Design review of a nanobody against a Zooshikella monooxygenase

The target was the antibiotic biosynthesis monooxygenase from Zooshikella.

Target sequence: MMIKVIVSRQLSEGVEPNYEILLKEALQTVVIASGFISAESLVDVNDANHRLLISHWTDIQSWQKWLYSEARKNLVGQIRPMLCYEEEVKIYIHSEQHLGLVSVTPHR

Starting nanobody, numbered sequentially along the chain: QVQLQESGGGLVQAGGSLRLSCAASGRLSSVAFMGWFRKAPGKEREFVAAIDLSDDDIYYADSVKGRFAFSRDNAKNTVYLQMNSLKPEDTAVYYCVATRLVKGRFRPNRFNNYWGQGTQVTVSS

Computed backbone of the complex, before any changes:
Amino acid sequence: MMIKVIVSRQLSEGVEPNYEILLKEALQTVVIASGFISAESLVDVNDANHRLLISHWTDIQSWQKWLYSEARKNLVGQIRPMLCYEEEVKIYIHSEQHLGLVSVTPHR
Amino acid sequence: QVQLQESGGGLVQAGGSLRLSCAASGRLSSVAFMGWFRKAPGKEREFVAAIDLSDDDIYYADSVKGRFAFSRDNAKNTVYLQMNSLKPEDTAVYYCVATRLVKGRFRPNRFNNYWGQGTQVTVSS
């Protein structure tokens, strides 16, 4: 079941260019990960230090393999000192996929 | 509530070495990370190296890997940065940072960063 993963980060003041370099390295690494489909990096228009990374994966197992990989650990280990909070990770499926898993009467 | 004192900066020729020290005091029990950032004139502050105190894993920026070595006193009050094969591009004010983790009930854990005053490193060609 295909998933979307949303990683939310709040950067400390003054680290934005350094974060962009590390994010670029992370994206260059993850594009060859098994089950990776795509990613996009977003900036909150009201807070340039509030960042979202949205990635799309073929299944949760592929995401978990990347999540626990040494490559991701190394990149995130450099990013964490730049954050005001621990990053938040939320995992979603498309609502149409959820409807396909439940009966034809979804409002019961 | 965490105080940091850096030392060991100075003027050195390219190819030379310096060792930075950062002594920490105050409320250290919840410090999750300790590390170094640097700021050169006309540039934003950049990550250099840090230790995650939960597992003692050490992280380096690619620009310093193989040249800089991070270490820590067993008493856990002082961290060091051994800087070898110094280049003019390493010229910067180096800041020690300590990060306290504050557990959140209704939100992710907060990181409170404490910064030293900085120590100047100048590498002449």

All structures and binding outcomes described here were predicted by computation, and none was measured.

The first mutant changed the nanobody from S to G at position 30 and D to S at position 57, and it came out behind the starting design in the prediction. In CDR2, D57 had formed a salt bridge with target K73, while S30 in CDR1 had no steady partner. The mutant could not be placed reliably on the target. Losing the charge pair was a plausible cause, although glycine may also have loosened CDR1. The starting design remained the parent.

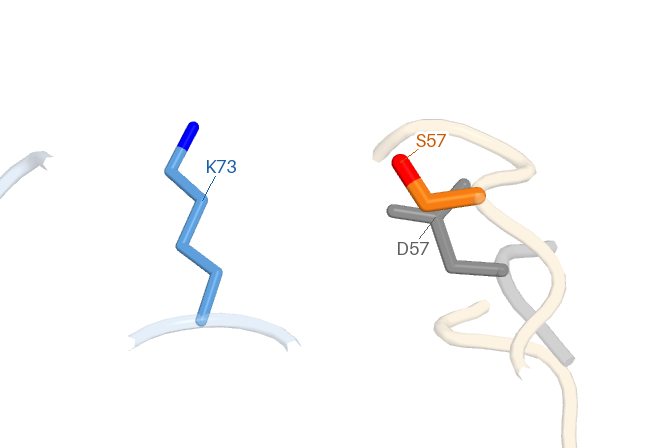
D to S at binder position 57 beside target K73, with the old side chain in gray, the new one in orange and the target residue in blue. The close-ups each come from a single predicted structure, whose polar contacts are dashed; a bond that most other predictions lack is treated as absent in the text.

The next mutant combined F to I at position 33 with S to D at position 54, and the modelled interface improved greatly. In CDR1, F33 had packed against target R80, and I33 did the same. Binder position 54 made no lasting contact before or after. The smaller, branched isoleucine may have fitted better beside the arginine, but the contacts did not show which mutation mattered. Both were carried forward in the new parent.

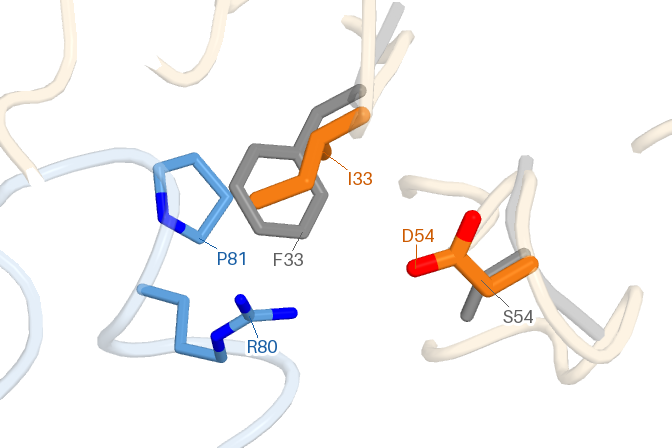
F to I at binder position 33 and S to D at position 54, with target R80 and P81.

Adding S to D at position 30, F to S at position 106 and N to H at position 113 gave a predicted gain. Only the last of these sites engaged the target. In CDR3, N113 had hydrogen bonded to target S12 and the backbone of L83; histidine kept the backbone bond and exchanged the other for packing against target P81. Binder E46 also gained contact with target N18, and binder P108 with target Y85. A ring resting on proline may have helped, though its contribution was not isolated. All three mutations entered the parent.

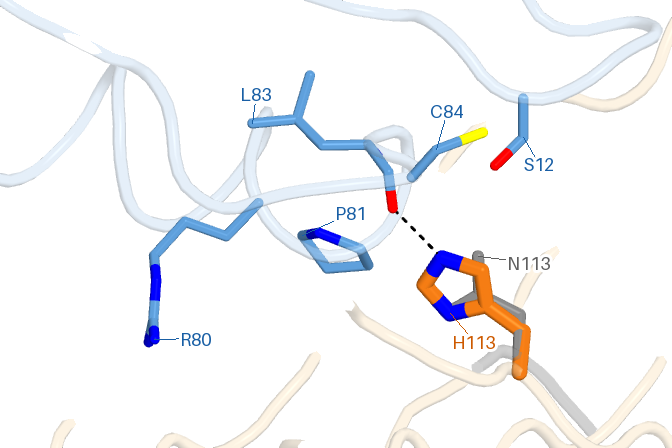
N to H at binder position 113, with target S12, P81 and L83.

With I to F at position 33, L to K at position 101, P to Y at position 108 and H to D at position 113, predicted affinity fell sharply. In the parent, I33 and H113 both lay against target P81, while L101 and P108 both met target E86. No dependable binding geometry emerged for the mutant, so the damage could not be traced. Any attraction between the new lysine and target E86 was evidently insufficient, and the parent was kept.

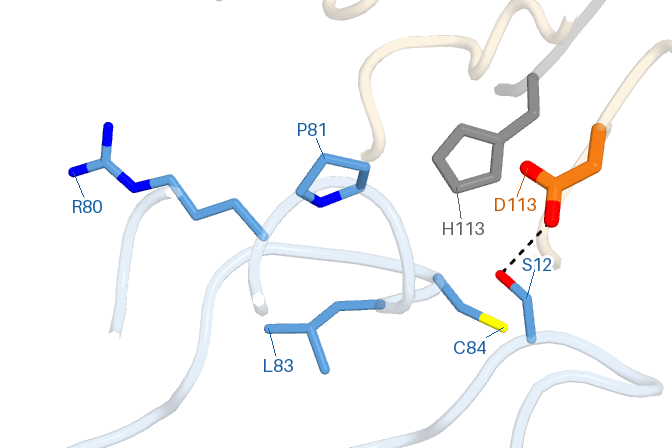
H to D at binder position 113, near target S12, P81 and L83.

A mutant carrying R to H at position 110, F to I at position 111 and H to F at position 113 was predicted to destabilize the complex severely. Binder R110 had rested on target Y85, and binder F111 had covered target L83 through E86 while making a backbone hydrogen bond to C84. Phenylalanine lacks the polar ring atoms with which binder H113 could bond to the target backbone. That possible cost could not be checked, because the mutant's placement was uncertain.

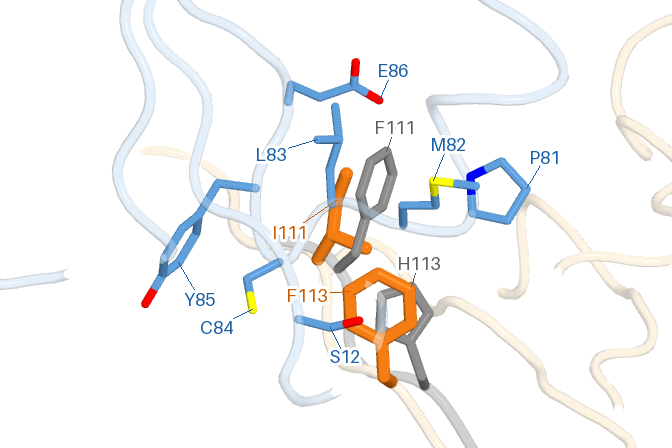
F to I at binder position 111 and H to F at position 113, along target P81 through E86.

The mutations I to W at position 33, A to W at position 50, Y to W at position 59 and L to Y at position 101 together brought a large predicted loss. Binder I33 and Y59 had lain along the target's helical surface from K73 to P81, which binder A50 only grazed, and binder L101 had met target E86. Enlarging all four side chains may have crowded the interface, though there was no trustworthy model of the complex to confirm it.

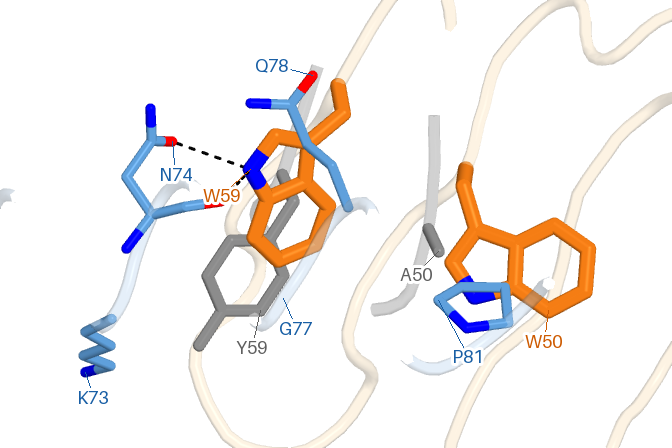
Y to W at binder position 59 and A to W at position 50, with target K73, N74, G77, Q78 and P81.

Next came A to S at position 32, D to Q at position 55, L to T at position 101 and F to L at position 111, and predicted affinity rose. Binder L111 kept the packing against target L83, Y85 and E86 and the backbone bond to C84, although it no longer packed against that cysteine. Binder Q55 only brushed target K73, where aspartate had made a salt bridge. Binder T101 traded packing against target E86 for glancing contact with it and R80, and binder S32 just reached that arginine. These lighter contacts did not explain the gain, though leucine may have fitted more comfortably. All four mutations passed into the parent.

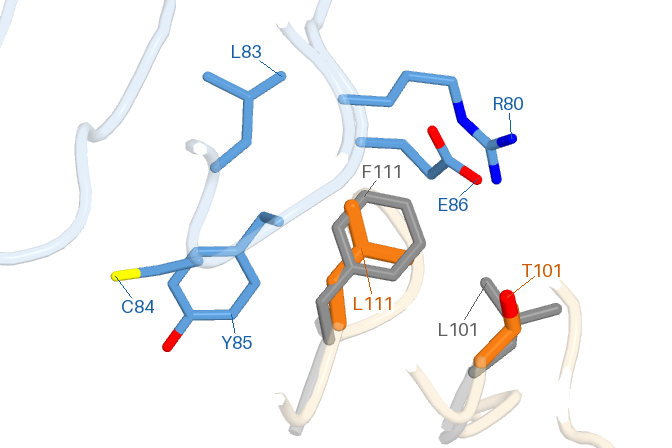
F to L at binder position 111 and L to T at position 101, with target R80 and L83 through E86.

Pairing Q to Y at position 55 with L to F at position 111 made the modelled interface deteriorate. The tyrosine lost glutamine's faint contact with target K73, while the phenylalanine regained packing against target C84 and retained leucine's other contacts. The result was consistent with a preference for leucine, but the tyrosine could equally have been responsible. Neither mutation was kept.

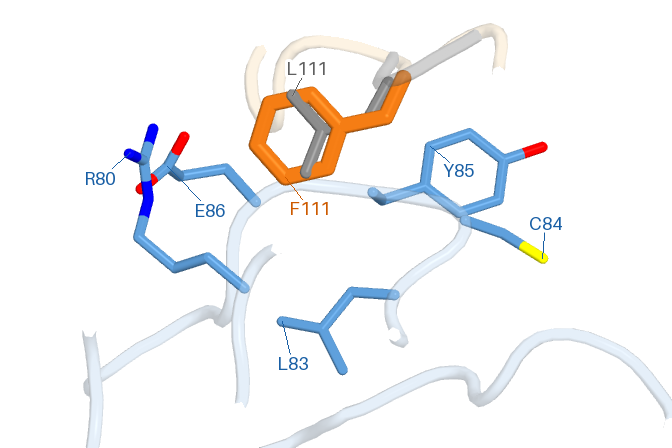
L to F at binder position 111, beside target R80 and L83 through E86.

The combination of I to L at position 33, D to L at position 52 and L to V at position 111 came out far behind in the prediction. Binder D52 had formed a salt bridge with target R80, against which binder I33 also packed. Leucine could not supply that charge, and valine offered less reach toward target L83, Y85 and E86. Either might have contributed, but the mutant found no convincing position on the target.

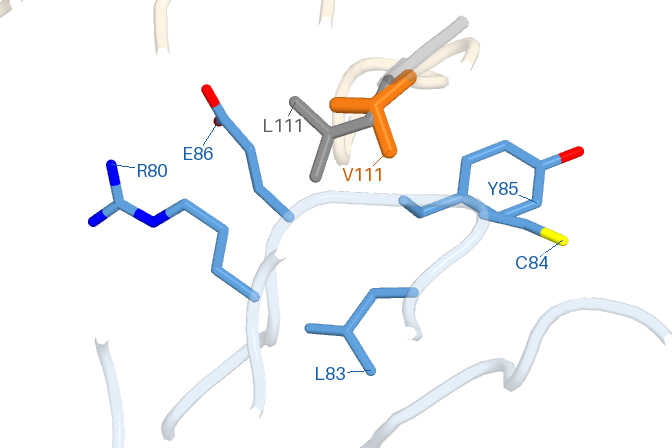
L to V at binder position 111, with target L83, C84, Y85 and E86.

Predicted affinity also fell steeply with I to L at position 33 and R to L at position 110. Binder L33 still met target R80 but lost P81, whereas binder L110 stayed against target Y85. New hydrogen bonds to target R80 and E86 appeared elsewhere, yet the nanobody framework gave up contacts from E44 to target G14 and from E46 and F47 to target N18. This suggested that small changes in the loops could unsettle the framework's fit.

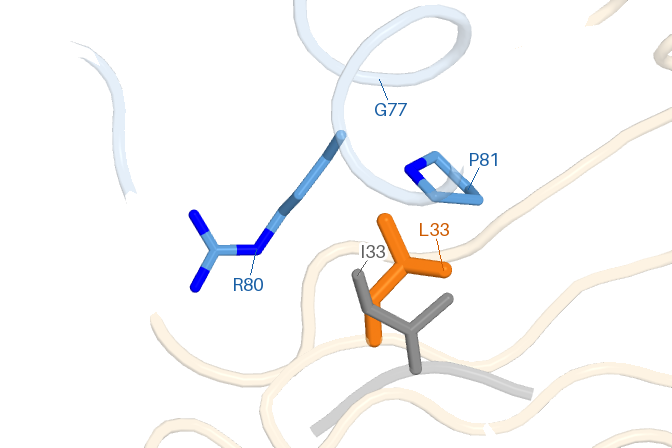
I to L at binder position 33, with target G77, R80 and P81.

Four starting residues were restored by S to A at position 32, Q to D at position 55, L to F at position 111 and H to N at position 113, at a large predicted loss. Binder D55 recovered its salt bridge with target K73, and binder N113 its hydrogen bond to target S12. However, target P81 lost packing from binder positions 33 and 113, and framework packing against target G14 and N18 disappeared. Covering the proline may have been worth more than the recovered polar contacts.

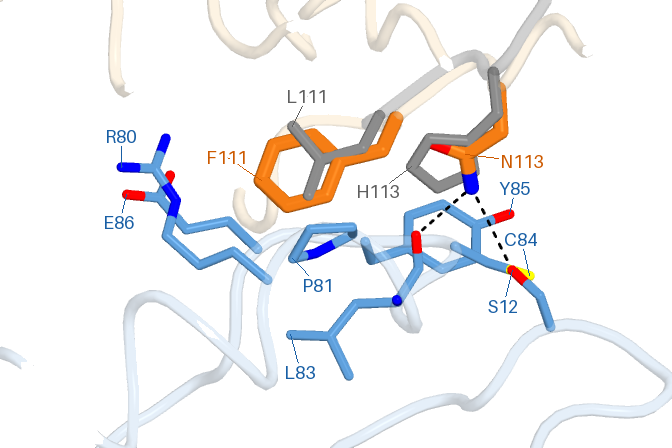
L to F at binder position 111 and H to N at position 113, with target S12, P81 and L83 through E86.

Changing D to Q at position 52 and L to I at position 111 was predicted to destabilize the complex. Glutamine replaced the salt bridge to target R80 with a hydrogen bond and packing. Isoleucine preserved leucine's contacts and added packing against target C84, but nearby binder H113 let go of target P81 and L83. The missing charge and the disturbed histidine were both reasonable explanations, and the parent stood.

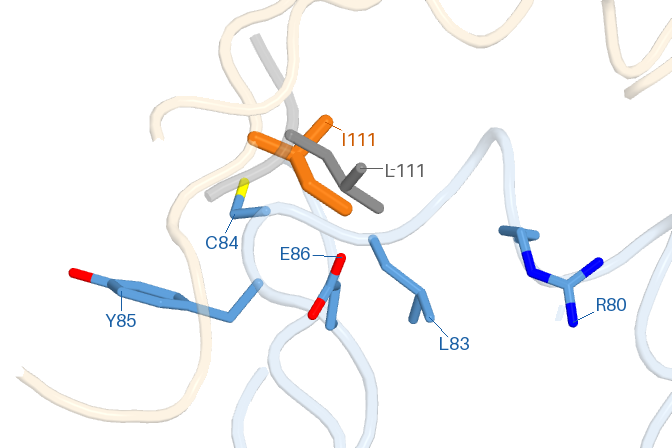
L to I at binder position 111, with target R80 and L83 through E86.

The modelled interface deteriorated badly after D to N at position 57, L to F at position 111 and H to D at position 113. Asparagine removed the charge that had paired with target K73, and aspartate put an acid where histidine had met target P81 and the backbone of L83. Both seemed poor chemical matches, although the mutant's binding geometry was too uncertain to establish new contacts.

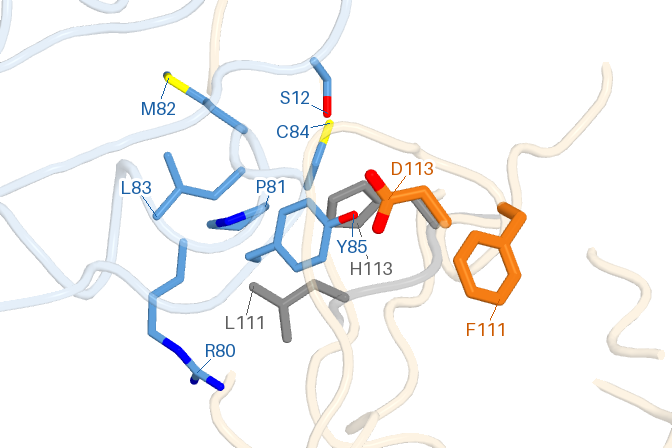
L to F at binder position 111 and H to D at position 113, with the mutant overlaid on the parent's pose near target S12 and R80 through Y85.

A mutant with Y to P at position 59, T to I at position 101 and R to N at position 107 came out far behind the parent in the prediction. Binder Y59 had spanned target K73, N74 and G77, whereas proline reached only K73. The other two sites made little or no contact in either form. The nanobody shifted, gaining contacts with target N74, G77 and Q78 while losing others with G14, P81 and M82. Removing the broad tyrosine ring may have allowed that movement.

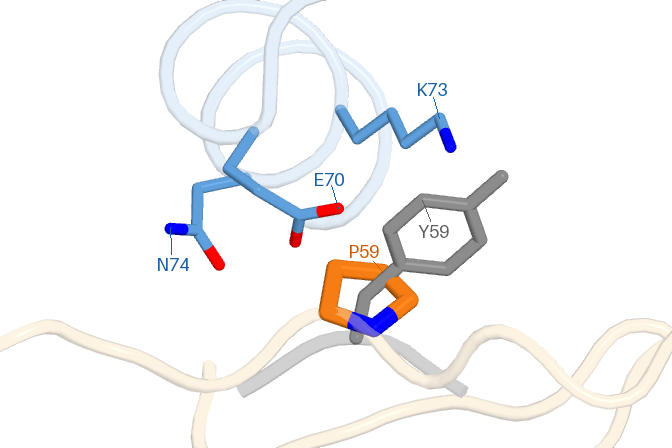
Y to P at binder position 59, with the parent overlaid on the new pose near target E70, K73 and N74.

Combining I to V at position 33, Y to F at position 59, R to M at position 107 and L to S at position 111 produced a heavy predicted loss. Binder V33 and F59 kept their predecessors' partners, and position 107 still had none. Binder S111 held the backbone bond to target C84 and packed against it, but no longer covered target L83, Y85 or E86. That lost packing was a likely contributor, along with lost contacts from binder E44, E46 and P108.

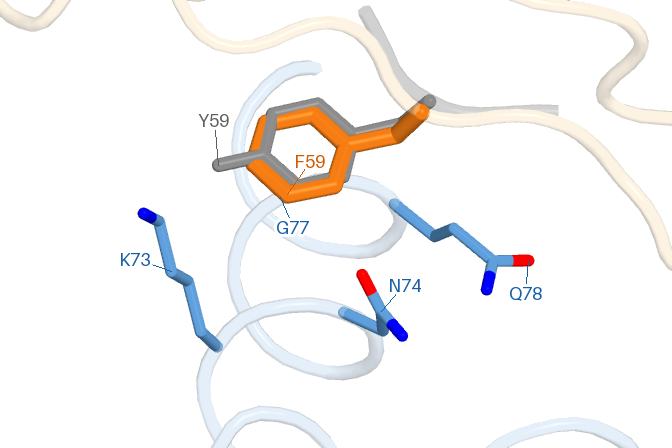
Y to F at binder position 59, with target K73, N74, G77 and Q78.

When I to V at position 33 accompanied R to E at position 107, L to F at position 111 and H to E at position 113, predicted affinity fell a long way. Binder V33 kept its contacts, E107 had no steady partner, and F111 extended to target R80. Binder E113, however, lost target P81 and L83 and merely grazed S12, suggesting that an acid suited this site poorly. Framework packing against target G14, N18 and M82 also dropped away.

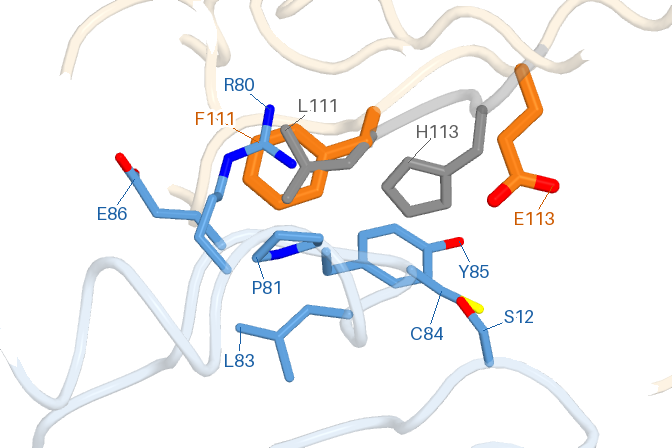
L to F at binder position 111 and H to E at position 113, with target S12, R80, P81 and L83 through E86.

The mutations R to G at position 107, P to Y at position 108 and R to G at position 110 gave a predicted loss. Binder P108 had packed against target E86 and E88, but tyrosine only skimmed E88. Binder G110 made only faint contact with target C84 and Y85, where arginine had rested on the tyrosine. Adding two glycines while removing a proline may also have made CDR3 too flexible.

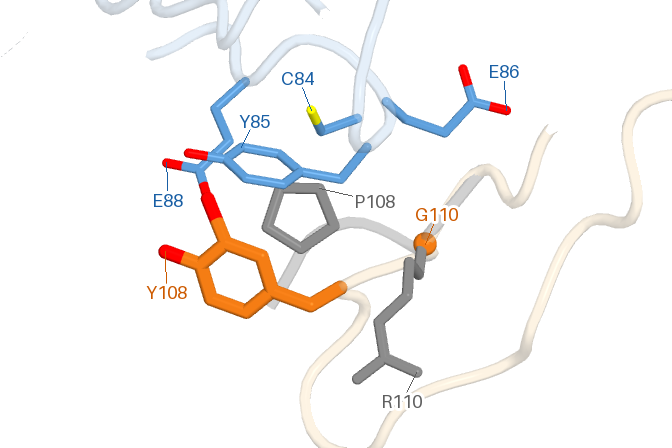
P to Y at binder position 108 and R to G at position 110, with target C84, Y85, E86 and E88.

The best design overall was the seventh mutant, which came out far ahead of the start in the prediction and had a confidently modelled interface. It differed from the starting nanobody in carrying D30, S32, I33, D54, Q55, T101, S106, L111 and H113.

Final sequence: QVQLQESGGGLVQAGGSLRLSCAASGRLSDVSIMGWFRKAPGKEREFVAAIDLDQDDIYYADSVKGRFAFSRDNAKNTVYLQMNSLKPEDTAVYYCVATRTVKGRSRPNRLNHYWGQGTQVTVSS

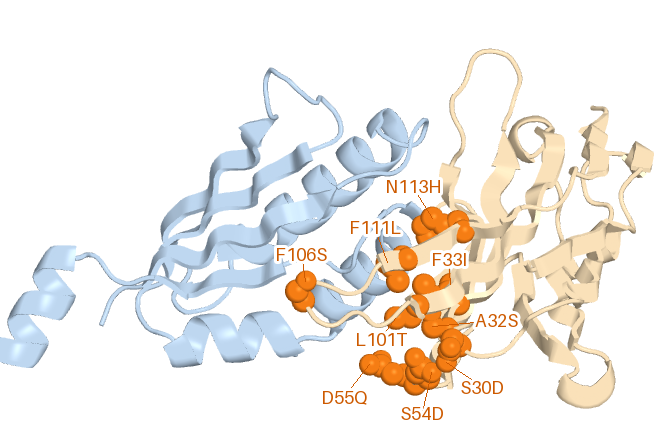
The whole final complex, with the target in pale blue, the binder in pale orange and the side chains that differ from the start as orange spheres.

Because every mutant carried several mutations, the preferences at single positions remained inferences. The predictions favored close packing around target R80 and P81, with a compact, branched isoleucine at binder position 33 and a histidine at 113 that could both cover the proline and bond to the backbone of target L83. Along target L83 through E88, they favored a medium-sized hydrophobic leucine at binder position 111, proline at 108 and arginine at 110, supported by backbone hydrogen bonds from positions 109 and 111.

They also favored acids at binder positions 52 and 57, opposite target R80 and K73, and tyrosine at binder position 59; a further salt bridge from position 55 was dispensable. The nanobody framework carried part of the interface too, with F37 and F47 against target P81 and its neighbors, and binder residues 44 to 47 against target G14, P17 and N18. The predictions disfavored combinations that neutralized binder position 52 or 57, put an acid at 113, replaced I33 or L111 with larger, smaller or differently branched side chains, or loosened the framework contacts, even when new hydrogen bonds formed elsewhere.